# Nanobody design against antibiotic biosynthesis monooxygenase

Target, bacterial antibiotic biosynthesis monooxygenase: MGRVSLVVTIGFEPESKAEILRALLEHRARCLRDEPGTLQFEVMVPAEDACKLVLFELYADASALAAHSQGPSIGLYRKDVAGKITTSVKYTCTMGDEPTPR

Starting nanobody, numbered sequentially along the chain: QVQLQESGGGLVQAGGSLRVSCAASGRIPDINAMAWFRQAPGKEREFLAAMNDFENTKYGDSVRGRFTISRDYAKNSVDLQLDGLRPEDTAVYYCAANLNSNDVGRASAVEYWGQGTQVTVSS

All structures and binding effects here are computed, not measured.

## CDR3 and the target's strand

If L99M+N100Y is applied to CDR3, binding is predicted to stay level with the parent, meaning the best design so far. Position 99 only grazes target Lys90 either way. Tyr100 keeps the backbone hydrogen bond to Lys90, rests against target Val89 and Tyr91, and hydrogen-bonds to the latter. These extra contacts bring no evident benefit, so the starting design remains the parent.

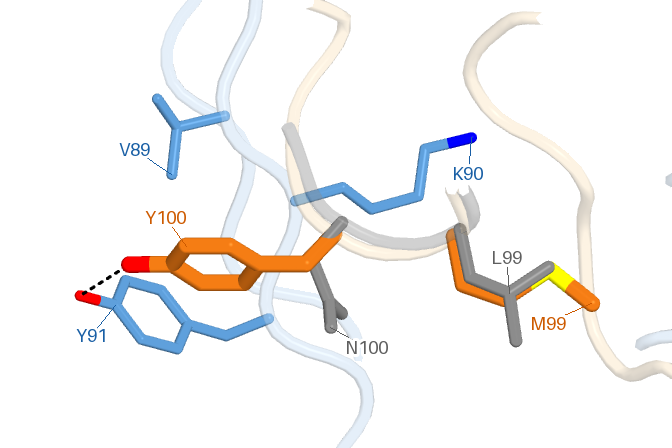
L99M+N100Y beside target Val89, Lys90 and Tyr91, with old side chains gray, new ones orange and target residues blue. The close-ups each come from a single predicted structure, whose polar contacts are dashed; some don't hold up in repeat predictions, and the text doesn't count them.

For the E55G+N102W mutant, predicted affinity falls sharply. In the parent, Glu55 of CDR2 lies against target Ala82, while Asn102 of CDR3 contacts target Thr87 and pairs backbones with Ser88. The mutant has no reliable pose, so crowding by the bulky tryptophan is only a conjecture.

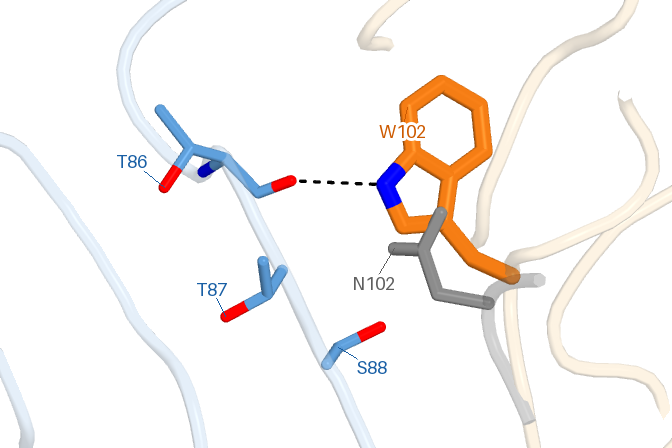
N102W beside target Thr86, Thr87 and Ser88.

## The CDR2 loop

Mutant E55G+N56T+N100G behaves as a weaker binder in the prediction. Gly55 gives up target Ala82. Thr56 hydrogen-bonds to the target backbone at Gly83 and Ile85 but loses asparagine's packing on Gly83 and Thr86. Gly100 retains its bond to target Lys90, which needs no side chain. Lost CDR2 packing is a plausible cause.

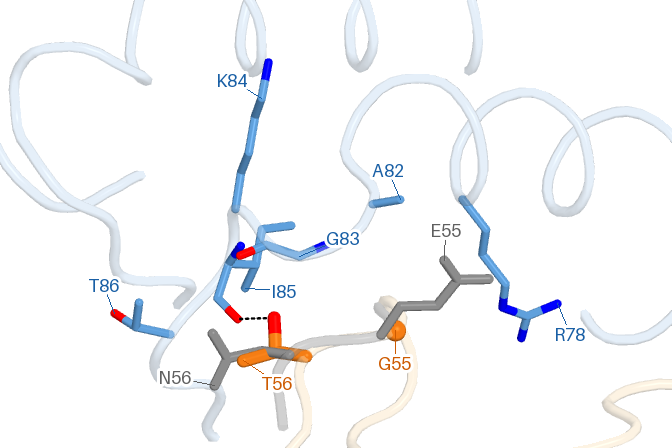
E55G+N56T beside target Arg78 and Ala82 through Thr86.

It seems from the modelling that D53E+N56A binds less strongly than the parent. Binder Asp53 forms salt bridges with both Arg78 and Lys90 of the target, whereas the longer glutamate keeps only the first. Ala56 still touches target Thr86 but loses the hydrogen bond to Gly83. Either loss could matter.

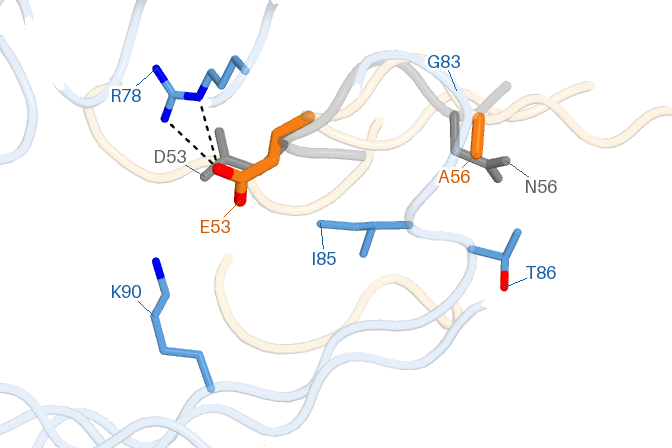
D53E+N56A beside target Arg78, Gly83, Ile85, Thr86 and Lys90.

In the presence of F54G, predicted binding is greatly diminished. The binder's Phe54 ring nestles among target Tyr77, Arg78, Val81 and Ile85. Glycine preserves the backbone hydrogen bond to target Gly83 but leaves this largely hydrophobic patch uncovered. As a single replacement, it shows how heavily the modelled interface depends on that side chain.

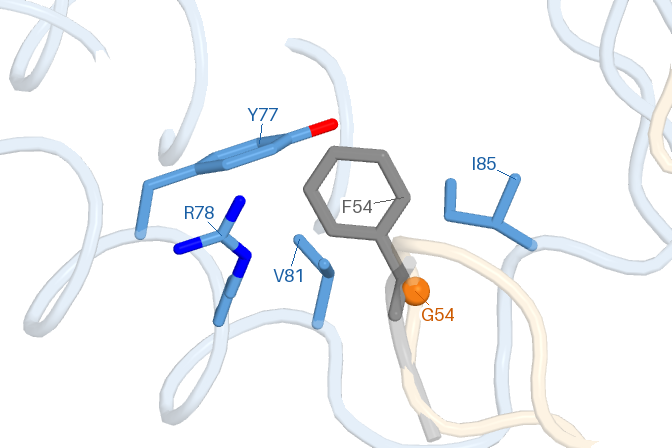
F54G beside target Tyr77, Arg78, Val81 and Ile85.

Under F54N+N56E+N102T, computed affinity moves far downward, and no dependable pose emerges. A small polar amide replaces the binder's ring, and both asparagines that bond to the target backbone are changed. Losing Phe54 could suffice, though the other replacements may contribute.

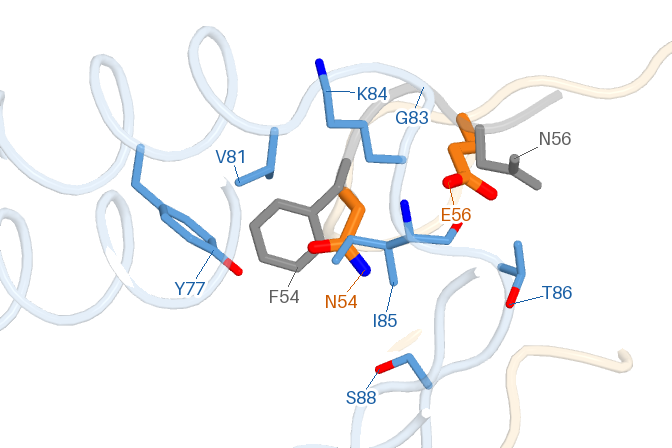
F54N+N56E near target Tyr77, Val81, Gly83, Ile85 and Thr86.

If D30G+D53N+F54K is applied, binding is expected to go down steeply. The placement is uncertain, but the mutant removes both binder aspartates that pair with target Lys90. It also substitutes a positive charge for the ring beside target Arg78, probably a poor match.

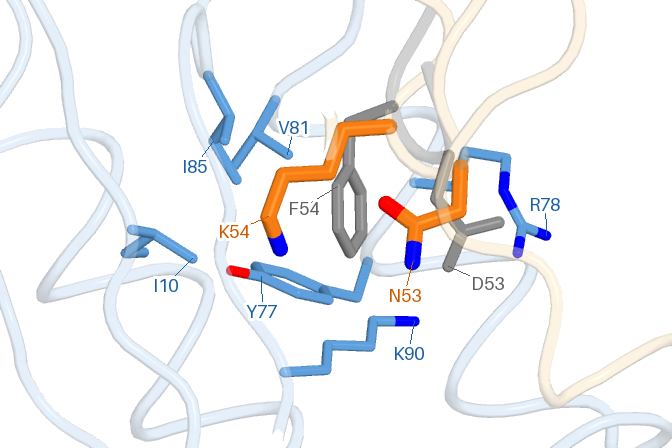
D53N+F54K laid onto the parent's pose, near target Tyr77, Arg78, Val81, Ile85 and Lys90.

For E55G alone, predicted affinity falls. The binder trades its packing on target Ala82 for a glancing contact with Gly83. Glycine may also loosen the loop that presents Phe54. This replacement probably accounts for some of the loss in both earlier mutants that contain it.

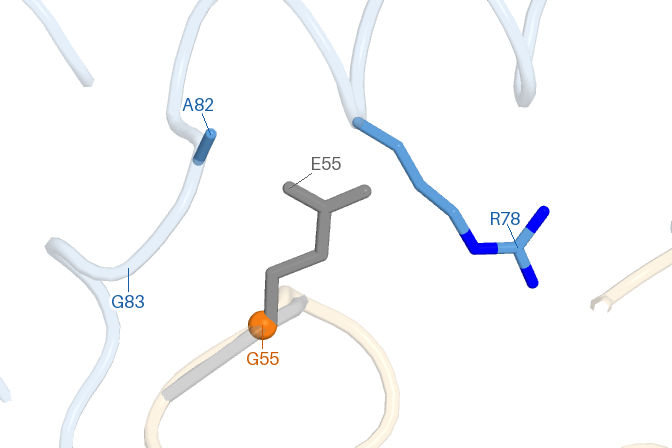
E55G beside target Arg78, Ala82 and Gly83.

## CDR1 and the flanking contacts

Mutant D30E+N56D is modelled as roughly equivalent to the parent. In CDR1, Glu30 keeps the salt bridge to target Lys90, reaches Leu65 and Thr92, and hydrogen-bonds to Ser69. Asp56 loses the bond to the target's Gly83 backbone, as a carboxylate has no hydrogen to donate. Gains and losses may cancel, and the parent stands.

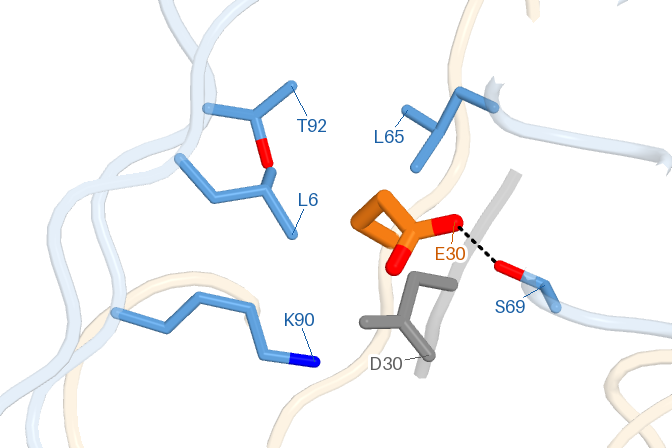
D30E beside target Leu6, Leu65, Ser69, Lys90 and Thr92.

It seems that N56Y+N100Q binds more strongly in the prediction, and it becomes the new parent. Tyr56 gives up the hydrogen bond to target Gly83 but still covers Gly83 and Thr86, now with a broad ring. Gln100 keeps the backbone bond to target Lys90, and its longer side chain packs against and hydrogen-bonds to Tyr91. The credit cannot be divided between them.

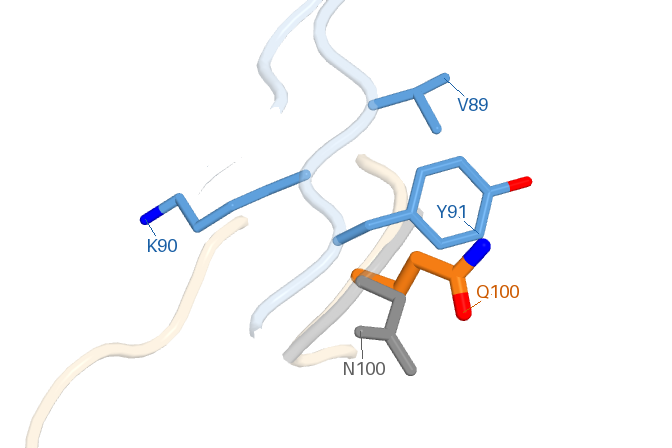
N100Q beside target Val89, Lys90 and Tyr91.

## Position 54 and its surroundings

In the presence of F54E+S101Q, modelled binding appears much weaker. The binder shifts, and Glu54 leaves the hydrophobic patch to touch target Val8 and form a salt bridge with Lys90. Gln101 makes no lasting contact, where serine brushed target Ser88. The new charge pair apparently cannot replace the ring's packing.

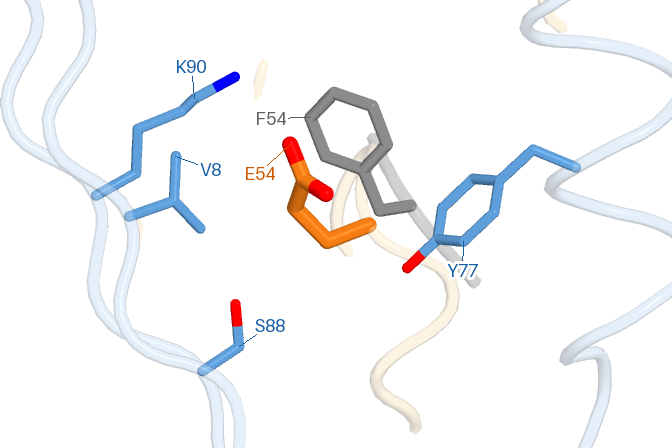
F54E, with the old binder laid onto the new pose, near target Val8, Tyr77, Ser88 and Lys90.

Under F54L+Y56K+N102H, predicted affinity drops a long way. Both CDR2 rings disappear, along with the binder asparagine that bonds to the target backbone at Thr86 and Ser88. Without a trustworthy pose, contacts cannot identify the cause.

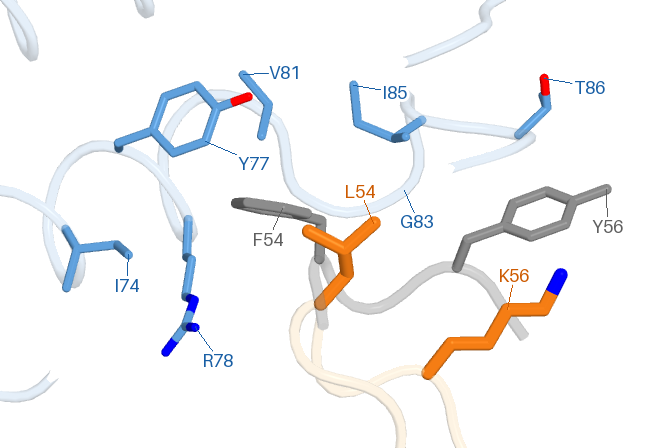
F54L+Y56K near target Ile74, Tyr77, Arg78, Val81, Gly83, Ile85 and Thr86.

If only F54L is applied, binding is predicted to go down. Leucine still touches target Tyr77, Arg78 and Ile85 but misses Ile74 and Val81, which phenylalanine reaches in this parent. The loss is milder than with glycine, suggesting that hydrophobic bulk helps and that the ring fills the site better.

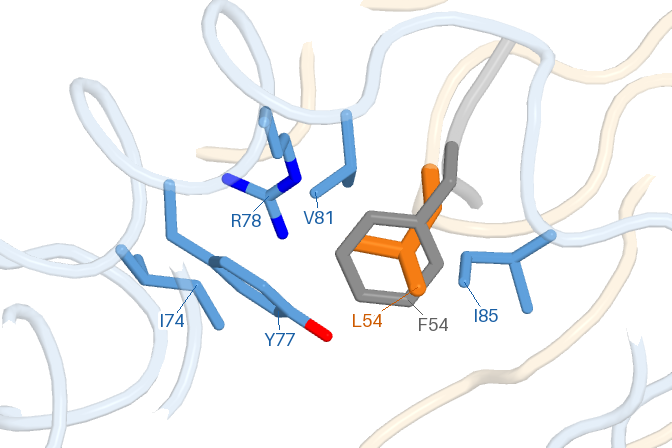
F54L beside target Ile74, Tyr77, Arg78, Val81 and Ile85.

For the Y56N+S101T+N102D mutant, computed affinity stays about level, so the parent is kept. Asn56 recovers its hydrogen bond to target Gly83, and Thr101, like serine, only skims Ser88. Asp102 preserves the backbone pairing with target Ser88. Such a tie can conceal opposing effects.

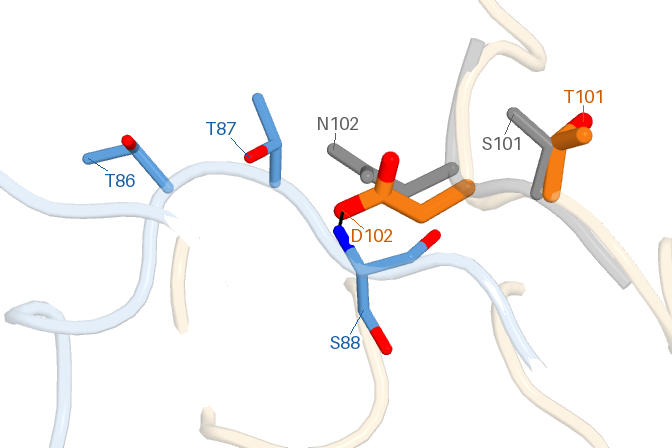
S101T+N102D beside target Thr86, Thr87 and Ser88.

Mutant F54V+E55Y is modelled as a severely compromised binder, with no credible pose. Valine is probably too short to span the target patch from Ile74 to Ile85. The effect of tyrosine at the position facing target Ala82 cannot be separated from this.

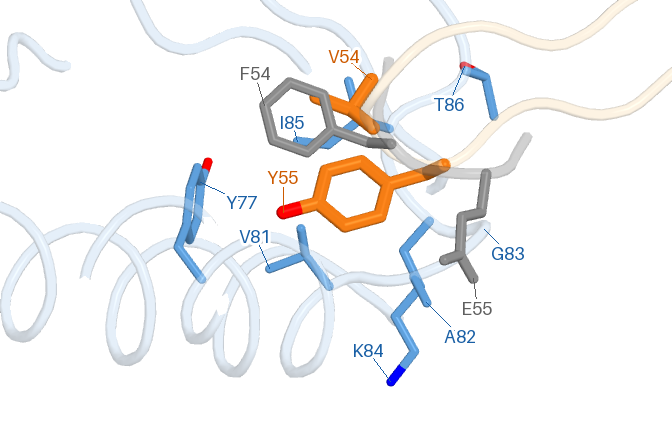
F54V+E55Y laid onto the parent's pose, near target Tyr77, Val81, Ala82 and Ile85.

It seems that D53W+Y56Q+Q100I binds far less strongly in the model. Trp53 touches target Ile74 but forfeits the salt bridge to Lys90, and neighbouring Phe54 loses target Arg78 and Val81. Gln56 exchanges packing for a hydrogen bond to the target's Ile85 backbone, while Ile100 touches Tyr91 without hydrogen-bonding to it. Disturbed CDR2 packing is a likely contributor.

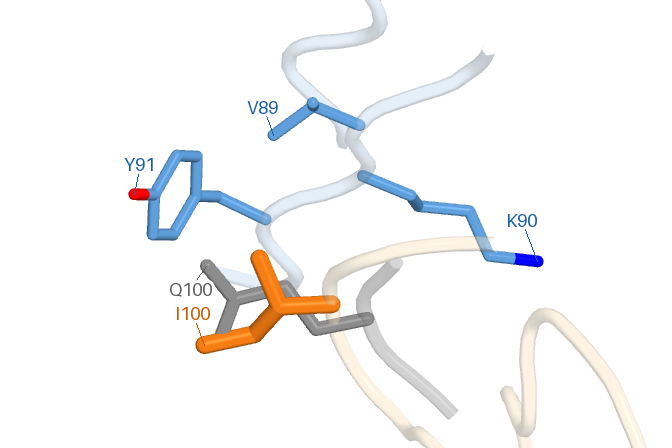
Q100I beside target Val89, Lys90 and Tyr91.

## CDR3 and CDR1

In the presence of N102D alone, predicted binding is enhanced, and this mutant becomes the parent. Asp102 keeps the contact with target Thr87 and the bonds to Ser88's backbone, adds packing on Ser88, and loses the bond to Thr86. Binder Asn32 also gains a hydrogen bond to Ser88, but so it does in several unimproved mutants, and the contacts do not fully explain the gain. The earlier tie now suggests that Y56N, S101T or both offset this benefit.

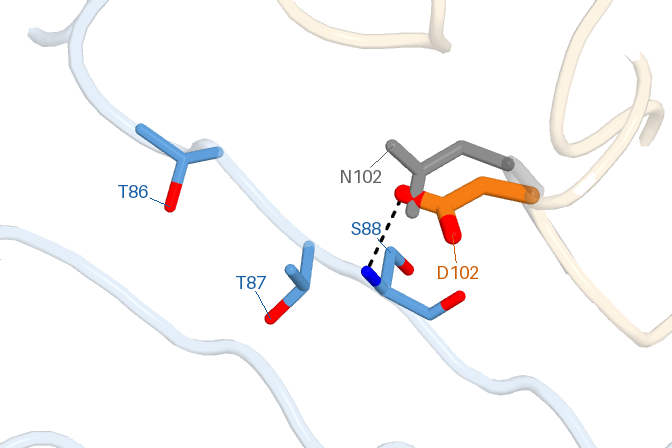
N102D beside target Thr86, Thr87 and Ser88.

Under P29D+L99R+G105Y, predicted affinity moves upward, and all three replacements are kept. Pro29 only brushes the target helix in the parent, whereas Asp29 sits against Leu65, Ala66 and Ser69 and hydrogen-bonds to Ser69. Binder Asp30 and Ile31 gain hydrogen bonds to target Thr92 and Lys90, respectively, although Gln100 stops packing on Tyr91. Arg99 makes only marginal contact and Tyr105 none that persists. CDR1 is thus the likeliest source of the gain, though no mutant isolates it.

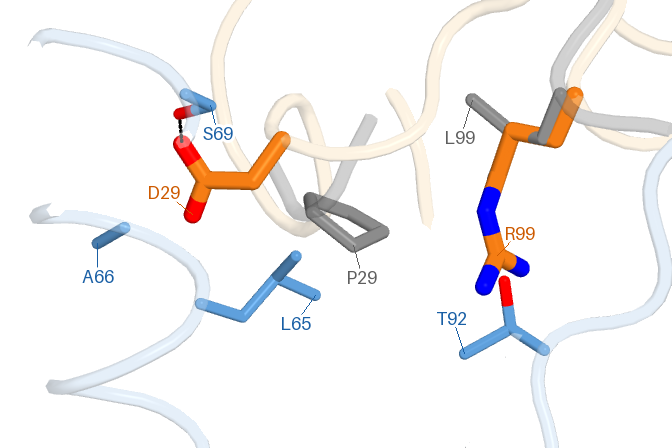
P29D+L99R beside target Leu65, Ala66, Ser69 and Thr92.

## What the target wants

The best design carries P29D+N56Y+L99R+N100Q+N102D+G105Y. It has a confidently modelled interface and is predicted to bind far better than the starting nanobody.

Final sequence: QVQLQESGGGLVQAGGSLRVSCAASGRIDDINAMAWFRQAPGKEREFLAAMNDFEYTKYGDSVRGRFTISRDYAKNSVDLQLDGLRPEDTAVYYCAANRQSDDVYRASAVEYWGQGTQVTVSS

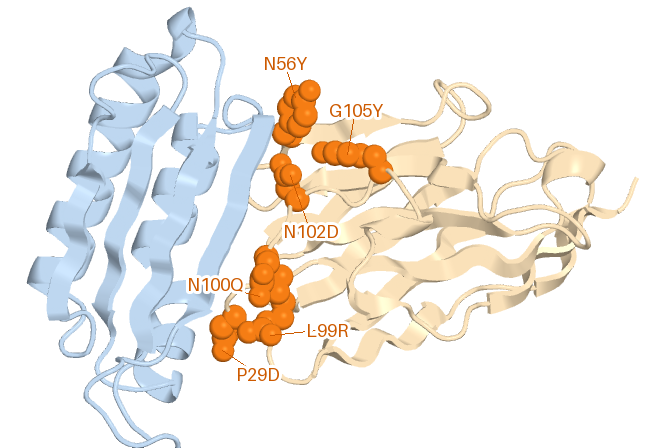
The final complex, with the target pale blue, the binder pale orange and side chains that differ from the start as orange spheres.

The predictions favor phenylalanine at binder position 54, covering target Tyr77, Arg78, Val81 and Ile85. Around it, they favor the short acidic Asp53 between target Arg78 and Lys90, and Glu55 against Ala82. Tyr56 suits the target's Gly83 and Thr86, although its benefit is never isolated.

Along the target's strand, binder positions 100 and 102 supply backbone hydrogen bonds to Lys90 and Ser88. Aspartate is preferred to asparagine at 102, while glutamine at 100 is supported only in combination. In CDR1, the best design offers small polar side chains, with Asp29, Asp30 and Asn32 bonding to target Ser69, Thr92 and Ser88.

The predictions argue against smaller or charged residues at 54 and glycine at 55. Bulkier residues at 53 or 102 also appear unfavorable, though only in combined mutants. Extra contacts elsewhere never make up for losing the Phe54 ring.